Interviewer: The target is the transcriptional regulator MntR.

Target sequence: MTATRTEQYIETIYEIVKKKGYARVKDVSQVLEVGLSAVSEMFKKLDEEGYVNYEKYGGVTLTDNGEKLAIKLSEKHRTLREFLIILGIDEKMADDEACEIEHVVKRETMDRLTKFVDFIHRHENPLWLERFKEYYETGKLDECPRTIKKRKDTKH

Starting nanobody, numbered sequentially along its chain: QVQLQESGGGLVQAGGSLRLSCAASGRYRSLSGMGWFRQAPGKEREFVTAIRLISDYANYADSVKGRFTISRDNAKNTAYLQMNSLKPEDTAVYYCAGLGGILRRDEKNYSYWGQGTQVTVSS

Computed backbone of the complex, before any changes:
Amino acid sequence: MTATRTEQYIETIYEIVKKKGYARVKDVSQVLEVGLSAVSEMFKKLDEEGYVNYEKYGGVTLTDNGEKLAIKLSEKHRTLREFLIILGIDEKMADDEACEIEHVVKRETMDRLTKFVDFIHRHENPLWLERFKEYYETGKLDECPRTIKKRKDTKH
Amino acid sequence: QVQLQESGGGLVQAGGSLRLSCAASGRYRSLSGMGWFRQAPGKEREFVTAIRLISDYANYADSVKGRFTISRDNAKNTAYLQMNSLKPEDTAVYYCAGLGGILRRDEKNYSYWGQGTQVTVSS
């Protein structure tokens, strides 16, 4: 069982449990678009691995380990989503694409993205982000006064 | 796609304390931050504080710095506002707000709003 597949199930279970108190095989099957038997087999496996409590009426809740993983994945999702928004992607597309990316980005990359996004938030819409948006739209940056003077000198 | 519900408002004596809560439901992962705005009678709604949901970074209006503390509990999808050393000028309806982008102070950047909770500080 790959880490990506485990993560997809745990995230789905977490969101359903927040709404309904527990997640049934049919609930997860509907969200992930996988067969009921595949979901049931995965619930048993996640229970054996200590991520869920599998109830006799066909539902699951998260263990402490399952919940810790779900929270970490939620933070990963937010970081990636916010990074895409910083680049200028609209919120809906950023949310959708973060869901796709979050399962493949490795720890070292996520650590750097987390710090970068935090840095951007702490500067409260820094001027250089506005300059980046202009660059993206036009291909141009405002020139430094020293650069302008140097360019004139080199026209020979 | 996110609903916000405030609680904890009420009447308190000047110098007292209150703790407001804001529970989020729906797609909590779509929020990058949560915060509080307030509106006194006859005044425009003003920024009080906001917190980023993954780093505990928070901004405060100058009028509340040192007296108010915002915090969050992502396991409960909840933000809290601890208000200490309350003054009569803190009297207002307090609105929980949520945003999906970079943390900002301007209310136009907040897409999700609670119904508001009254805080009244008497002399």

Designer: All structures and outcomes here are computed, and none has been confirmed by experiment.

Interviewer: The first mutant combines Ser30 to Asp and Ser32 to Asn in CDR1 with Leu103 to His in CDR3. On the target, Ser30 hydrogen-bonds to Arg81 and Asp95, Ser32 rests against Glu82, and Leu103's backbone bonds to His121. Do we lose affinity?

Designer: Yes, predicted affinity falls sharply, and no reliable binding arrangement emerges. Asp30 might repel the target's Asp95, but the three effects can't be separated.

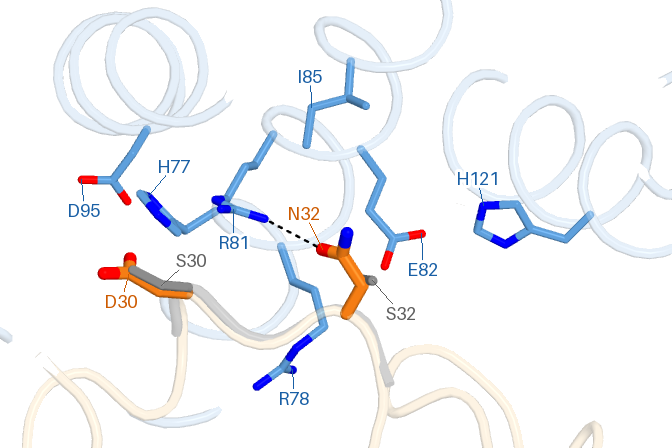
Ser30 to Asp and Ser32 to Asn near the target's Arg81, Glu82 and Asp95, with old side chains gray, new ones orange and target residues blue. The close-ups each come from a single predicted structure, whose polar contacts are dashed; the text follows the consensus of the predictions, so the two can differ.

Interviewer: Next come Tyr28 to Trp, Ser55 to Pro and Gly100 to Asp, one in each CDR. Tyr28 lies against the target's Arg78 and bonds to it through the backbone, Ser55 grazes Asp118 and Arg122, and Gly100's backbone bonds to Arg81. Should we expect improvement?

Designer: No, expect a steep decline. The complex is too uncertain to show which substitution is responsible.

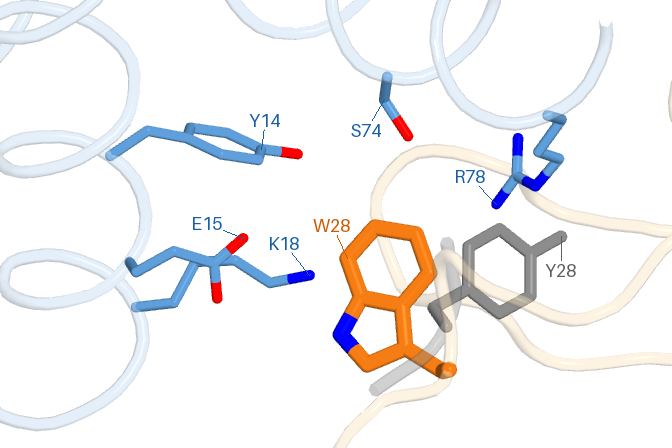
Tyr28 to Trp, with the target's Tyr14, Glu15, Lys18 and Arg78.

Interviewer: Arg27 in CDR1 forms a salt bridge with the target's Asp95. Is Arg27 to Ile predicted to strengthen or weaken binding?

Designer: To weaken it. Ile27 makes no lasting contact, and the binder's Tyr57 also loses its hydrogen bond to the target's Glu124. Removing the charge that pairs with Asp95 is a likely cause.

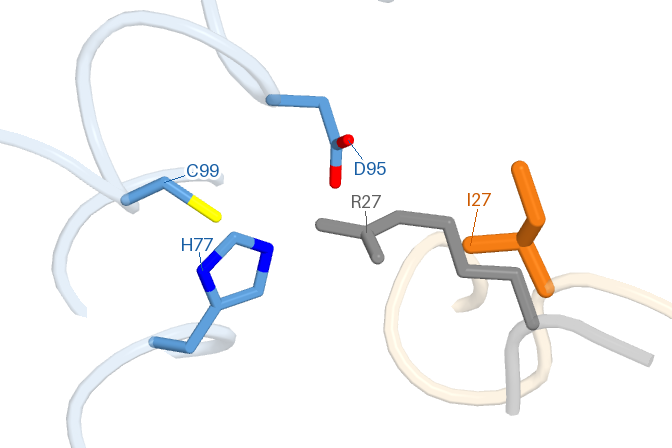
Arg27 to Ile, with the target's His77, Asp95 and Cys99.

Interviewer: Does Ser32 to Trp, at the position resting against the target's Glu82, make the binder stickier?

Designer: No, it is modelled as far less sticky, with no dependable placement on the target. There may be too little room for a large indole ring where serine fits.

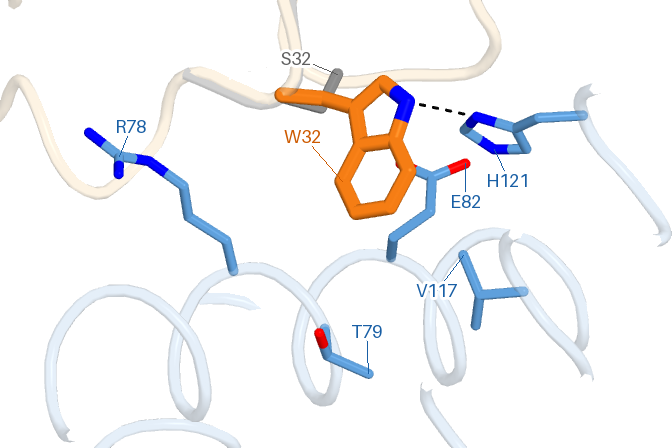
Ser32 to Trp, with the target's Arg78, Glu82 and His121.

Interviewer: Arg52 in CDR2 forms salt bridges with the target's Glu82 and Asp118, leans on Val117, Asp118 and His121, and hydrogen-bonds to His121. If we make Arg52 to Asp, do we lose affinity?

Designer: No, predicted affinity is about the same, though the running best keeps arginine. Asp52 retains only a hydrogen bond to His121. Elsewhere, the binder's Tyr28 shifts its packing from the target's Arg78 to Glu15, and Ile54 from Thr79 to Glu82. Tolerating a charge reversal suggests those salt bridges add little overall.

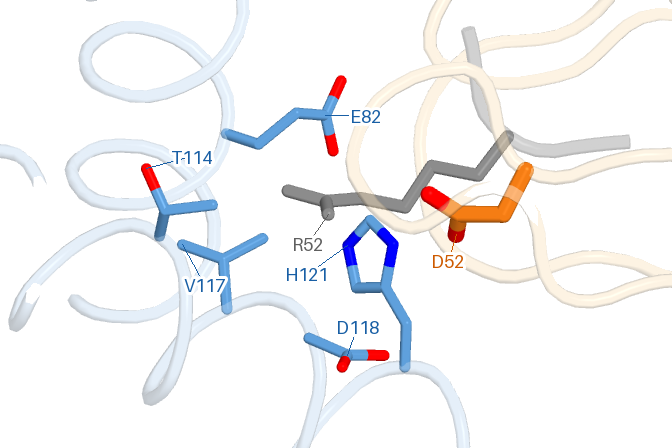
Arg52 to Asp, with the target's Glu82, Val117, Asp118 and His121.

Interviewer: Tyr57, also in CDR2, lies against the target's Arg122 and hydrogen-bonds to Glu124. Should we expect Tyr57 to Ser to improve things?

Designer: No, expect a decline. Ser57 only brushes Arg122, and the binder's Arg52 slips off the target's Val117 and Asp118. New salt bridges from CDR1 to the target's Glu15 don't compensate. The ring probably supplies reach and surface that serine lacks.

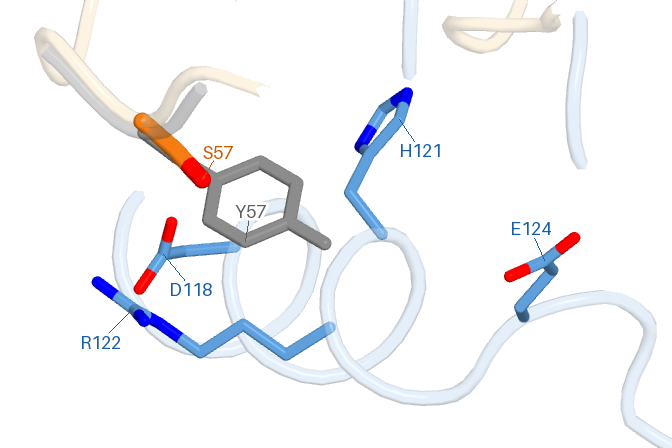
Tyr57 to Ser, with the target's His121, Arg122 and Glu124.

Interviewer: Leu53 in CDR2 sits against the target's Arg78. Would Leu53 to Thr strengthen or weaken binding?

Designer: It is predicted to weaken it greatly, leaving no trustworthy arrangement. Leucine may cover the hydrocarbon stretch of that arginine in a way the shorter, more polar threonine cannot.

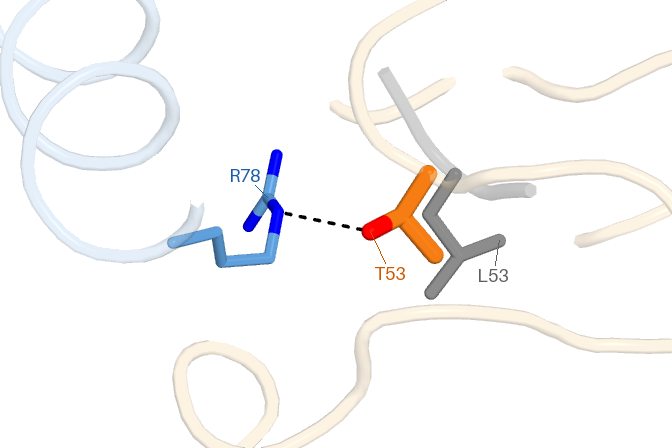
Leu53 to Thr, with the target's Arg78.

Interviewer: Now take Gly26 to Lys, Tyr28 to His and Gly100 to Tyr. Gly26 in CDR1 skims the target's Glu15, while Tyr28 holds Arg78 and Gly100 bonds to Arg81. Is this mutant stickier?

Designer: No, it is computed to be much less sticky, and its position is unresolved. Replacing two glycines could strain the loops, but no single substitution can be blamed.

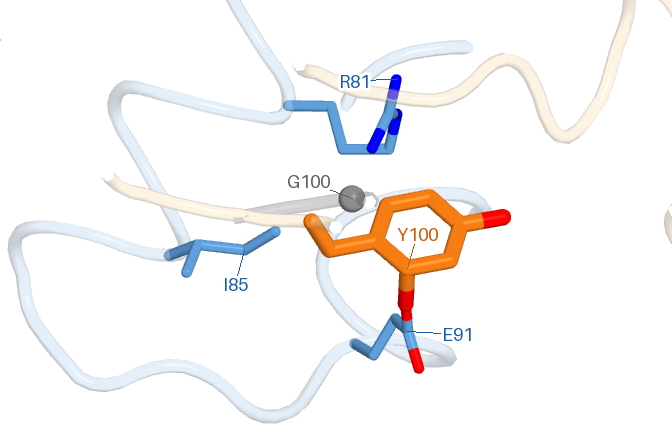
Gly100 to Tyr, with the target's Arg81, Ile85 and Glu91.

Interviewer: Leu31 in CDR1 bonds through its backbone to the target's Arg78. Does Leu31 to Lys cost affinity?

Designer: No, predicted affinity holds, and the running best is unchanged. Lys31 only grazes the target's Arg78 and Arg81. The binder's Ser32 gains hydrogen bonds to Arg81 and Glu82, while its Arg27 and Ser30 let go of the target's Asp95. Those shifts may roughly cancel.

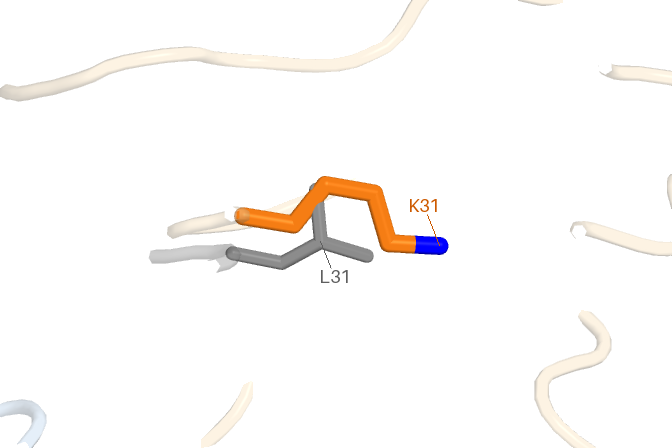
Leu31 to Lys, with no target residue near enough to be drawn.

Interviewer: Suppose we combine Leu31 to Ala, Ile54 to Leu and Gly100 to Gln. Leu31 and Gly100 make those backbone bonds to the target's Arg78 and Arg81, and Ile54 in CDR2 nestles against Glu75, Arg78 and Thr79. Should we expect improvement?

Designer: No, expect a large decline. With no credible complex to inspect, the contacts offer no explanation.

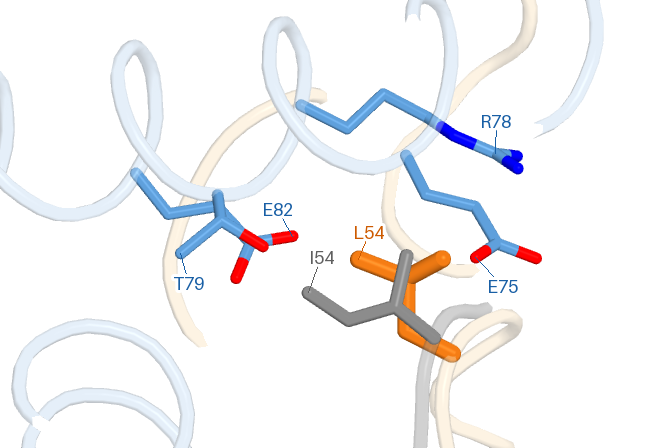
Ile54 to Leu, with the target's Glu75, Arg78, Thr79 and Glu82.

Interviewer: What about Ser30 to Trp, Leu31 to Arg and Tyr57 to Leu? On the target, Ser30 bonds to Arg81 and Asp95, Leu31 to Arg78, and Tyr57 meets Arg122 and Glu124. Stronger or weaker?

Designer: Far weaker in the prediction, with no settled arrangement. Tryptophan could crowd position 30, and losing the Tyr57 ring was already unfavorable, so several causes are possible.

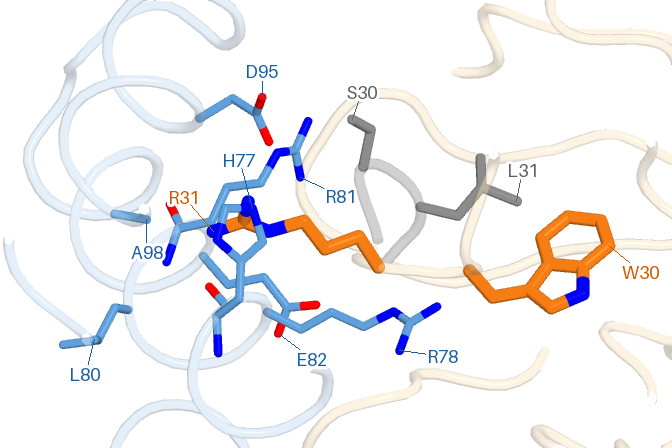
Leu31 to Arg and Ser30 to Trp, overlaid on the running best's pose, with the target's Arg78, Arg81 and Asp95.

Interviewer: Within CDR1, consider Gly26 to Ser, Arg29 to Tyr and Leu31 to Val. Gly26 skims the target's Glu15 and Leu31 bonds to Arg78. Arg29 forms salt bridges with Glu11 and Glu102, lies against Ser74 and His77, and hydrogen-bonds to His77. Is this stickier?

Designer: No, it is predicted to be less sticky, and its placement is uncertain. Tyrosine can't form those salt bridges, which may matter, though the other substitutions could contribute.

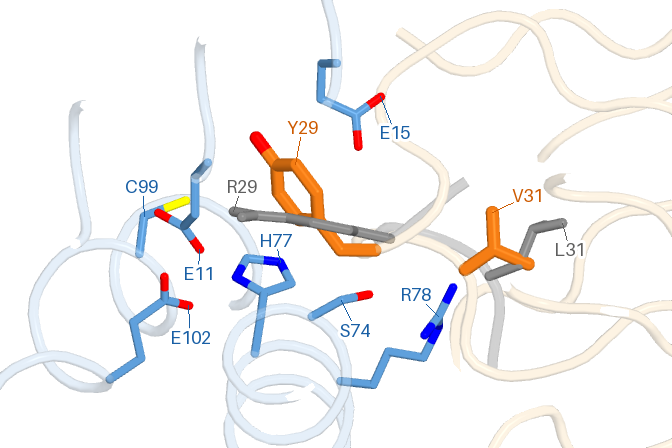
Arg29 to Tyr and Leu31 to Val, with the target's Glu11, His77, Arg78 and Glu102.

Interviewer: If we make only Arg29 to His, at that same site by the target's Glu11, Glu102 and His77, do we lose affinity?

Designer: Yes, predicted affinity falls. His29 still rests on His77, but both salt bridges disappear, despite gains from the binder's Ser32 bonding to the target's Arg81 and Glu82. This acidic patch seems to want a long, positively charged side chain.

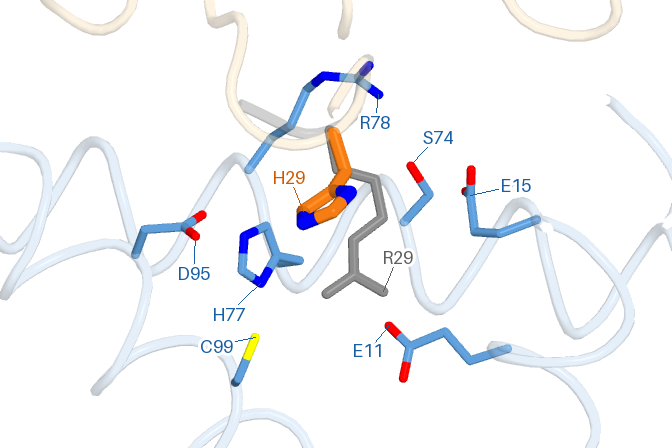
Arg29 to His, with the target's Glu11, Ser74 and His77.

Interviewer: Next are Arg52 to Thr, Leu99 to Ile and Gly100 to Ser. Arg52 spans the target's Glu82, Val117, Asp118 and His121, Leu99 in CDR3 has no stable contact, and Gly100 bonds to Arg81. Should we expect improvement?

Designer: Yes, improvement is expected, and all three enter the running best. Thr52 rests on His121, and Ile99 still has no stable contact. Ser100 keeps the backbone bond and adds a hydrogen bond to the target's Glu91. The binder's Ile54 reaches the target's Val117, while Arg29, Ser30 and Ile102 each give up a contact. A smaller residue 52 and a new hydroxyl at 100 may both help, but neither is isolated.

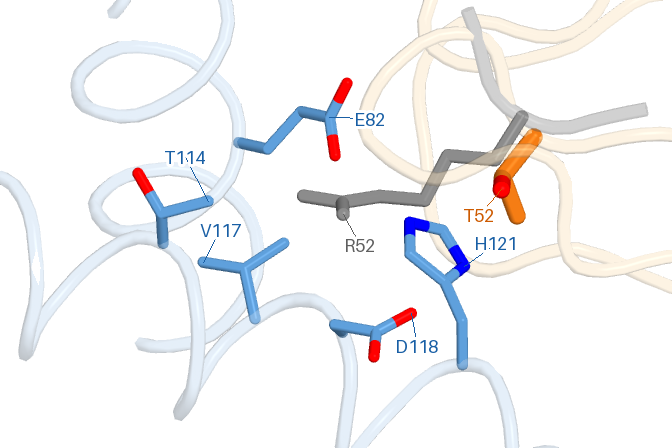
Arg52 to Thr, with the target's Glu82, Val117, Asp118 and His121.

Interviewer: On that new running best, take Thr52 to Ile, Ser55 to Asp and Leu103 to Trp. Thr52 and Leu103 contact the target's His121, and Ser55 now hydrogen-bonds to Asp118. Does binding strengthen or weaken?

Designer: It is predicted to weaken greatly. Ile52 and Trp103 keep contact with His121, and Trp103 also reaches the target's Glu124. Asp55 gains a salt bridge to the target's Arg122 but presses against the like-charged Asp118. The binder's Tyr57 and Asn59 lose their bonds to Glu124, and its Arg72 approaches the target's Arg78. Repulsion is a plausible cause, though the substitutions can't be judged separately.

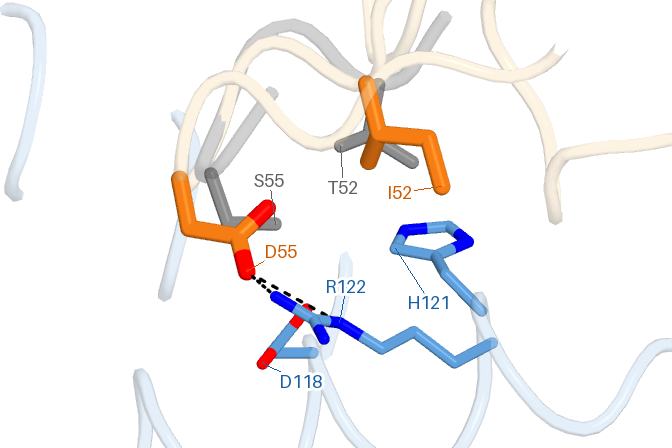
Ser55 to Asp and Thr52 to Ile, with the target's Asp118, His121 and Arg122.

Interviewer: Gly101 in CDR3 makes only glancing contact with the target's His121. Does Gly101 to Thr make the binder stickier?

Designer: Yes, it is modelled as stickier and becomes the running best. Thr101 settles against the target's Ile85 and Glu91, and the binder's Ile102 regains the target's His121, although Tyr57 loses its bond to Glu124. Threonine probably fills space that glycine leaves empty, and may steady the loop.

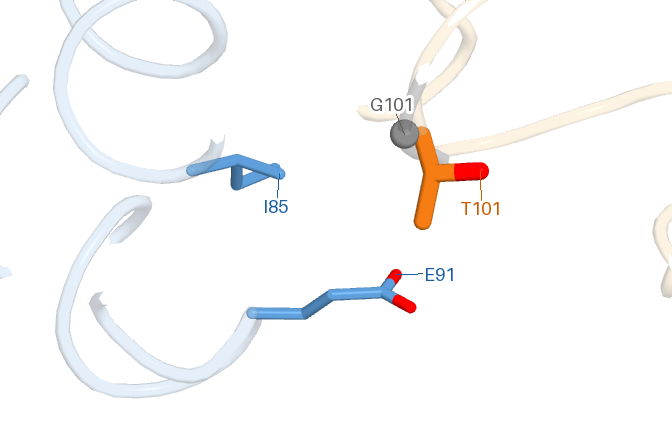
Gly101 to Thr, with the target's Ile85 and Glu91.

Interviewer: Leu103 lies against the target's His121 and bonds to it through the backbone. With Leu103 to Val, do we lose affinity?

Designer: No, predicted affinity is about equal, so leucine stays. Val103 preserves both contacts, although the binder's Asn59 and Ile102 let go of the target's Glu124 and Ile120, respectively. The smaller hydrophobic side chain appears sufficient.

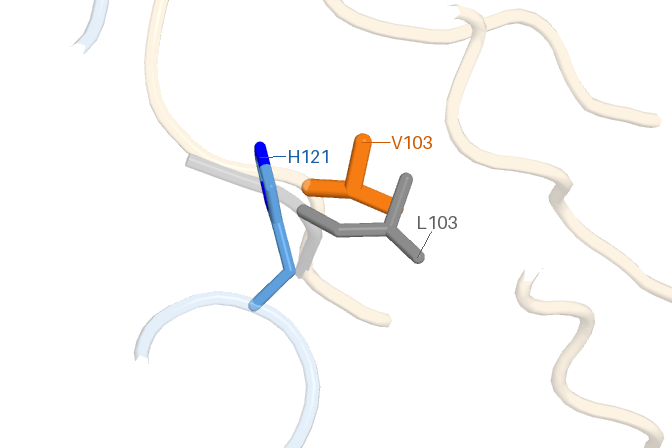
Leu103 to Val, with the target's His121.

Interviewer: Which design is best overall?

Designer: The one carrying Arg52 to Thr, Leu99 to Ile, Gly100 to Ser and Gly101 to Thr. Its predicted binding is far better than the starting design's, with moderate confidence in the interface.

Final sequence: QVQLQESGGGLVQAGGSLRLSCAASGRYRSLSGMGWFRQAPGKEREFVTAITLISDYANYADSVKGRFTISRDNAKNTAYLQMNSLKPEDTAVYYCAGISTILRRDEKNYSYWGQGTQVTVSS

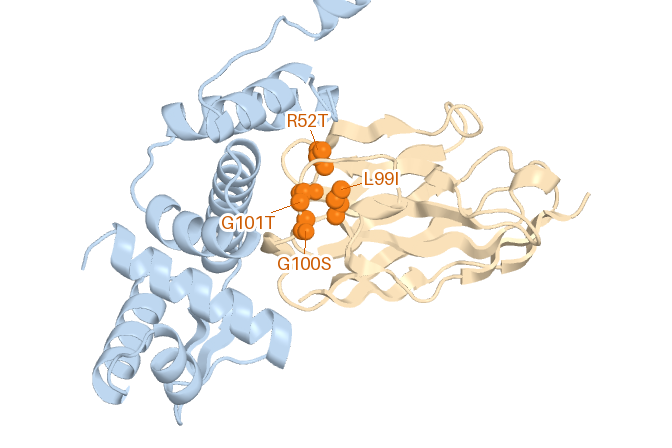
The whole final complex, with the target pale blue, the binder pale orange and side chains that differ from the start as orange spheres.

Interviewer: What does this target want from a binder?

Designer: In CDR1, the predictions favor arginines at 27 and 29, facing the target's Asp95 and Glu11, with a backbone that bonds to its Arg78 and Arg81 and a small residue at 32. In CDR2, they favor leucine at 53 against the target's Arg78 and tyrosine at 57 against Arg122, while 52 needs no positive charge. In CDR3, they favor threonine at 101 against the target's Ile85 and Glu91, alongside Ser100 and hydrophobic residues at 102 and 103 that meet the target's His121.

They argue against removing the CDR1 arginines, putting tryptophan at 32, or swapping 53 or 57 for small polar residues. More tentatively, since the evidence comes from combined substitutions, avoid side chains larger than serine at 100 and acidic residues beside the target's Asp95 or Asp118.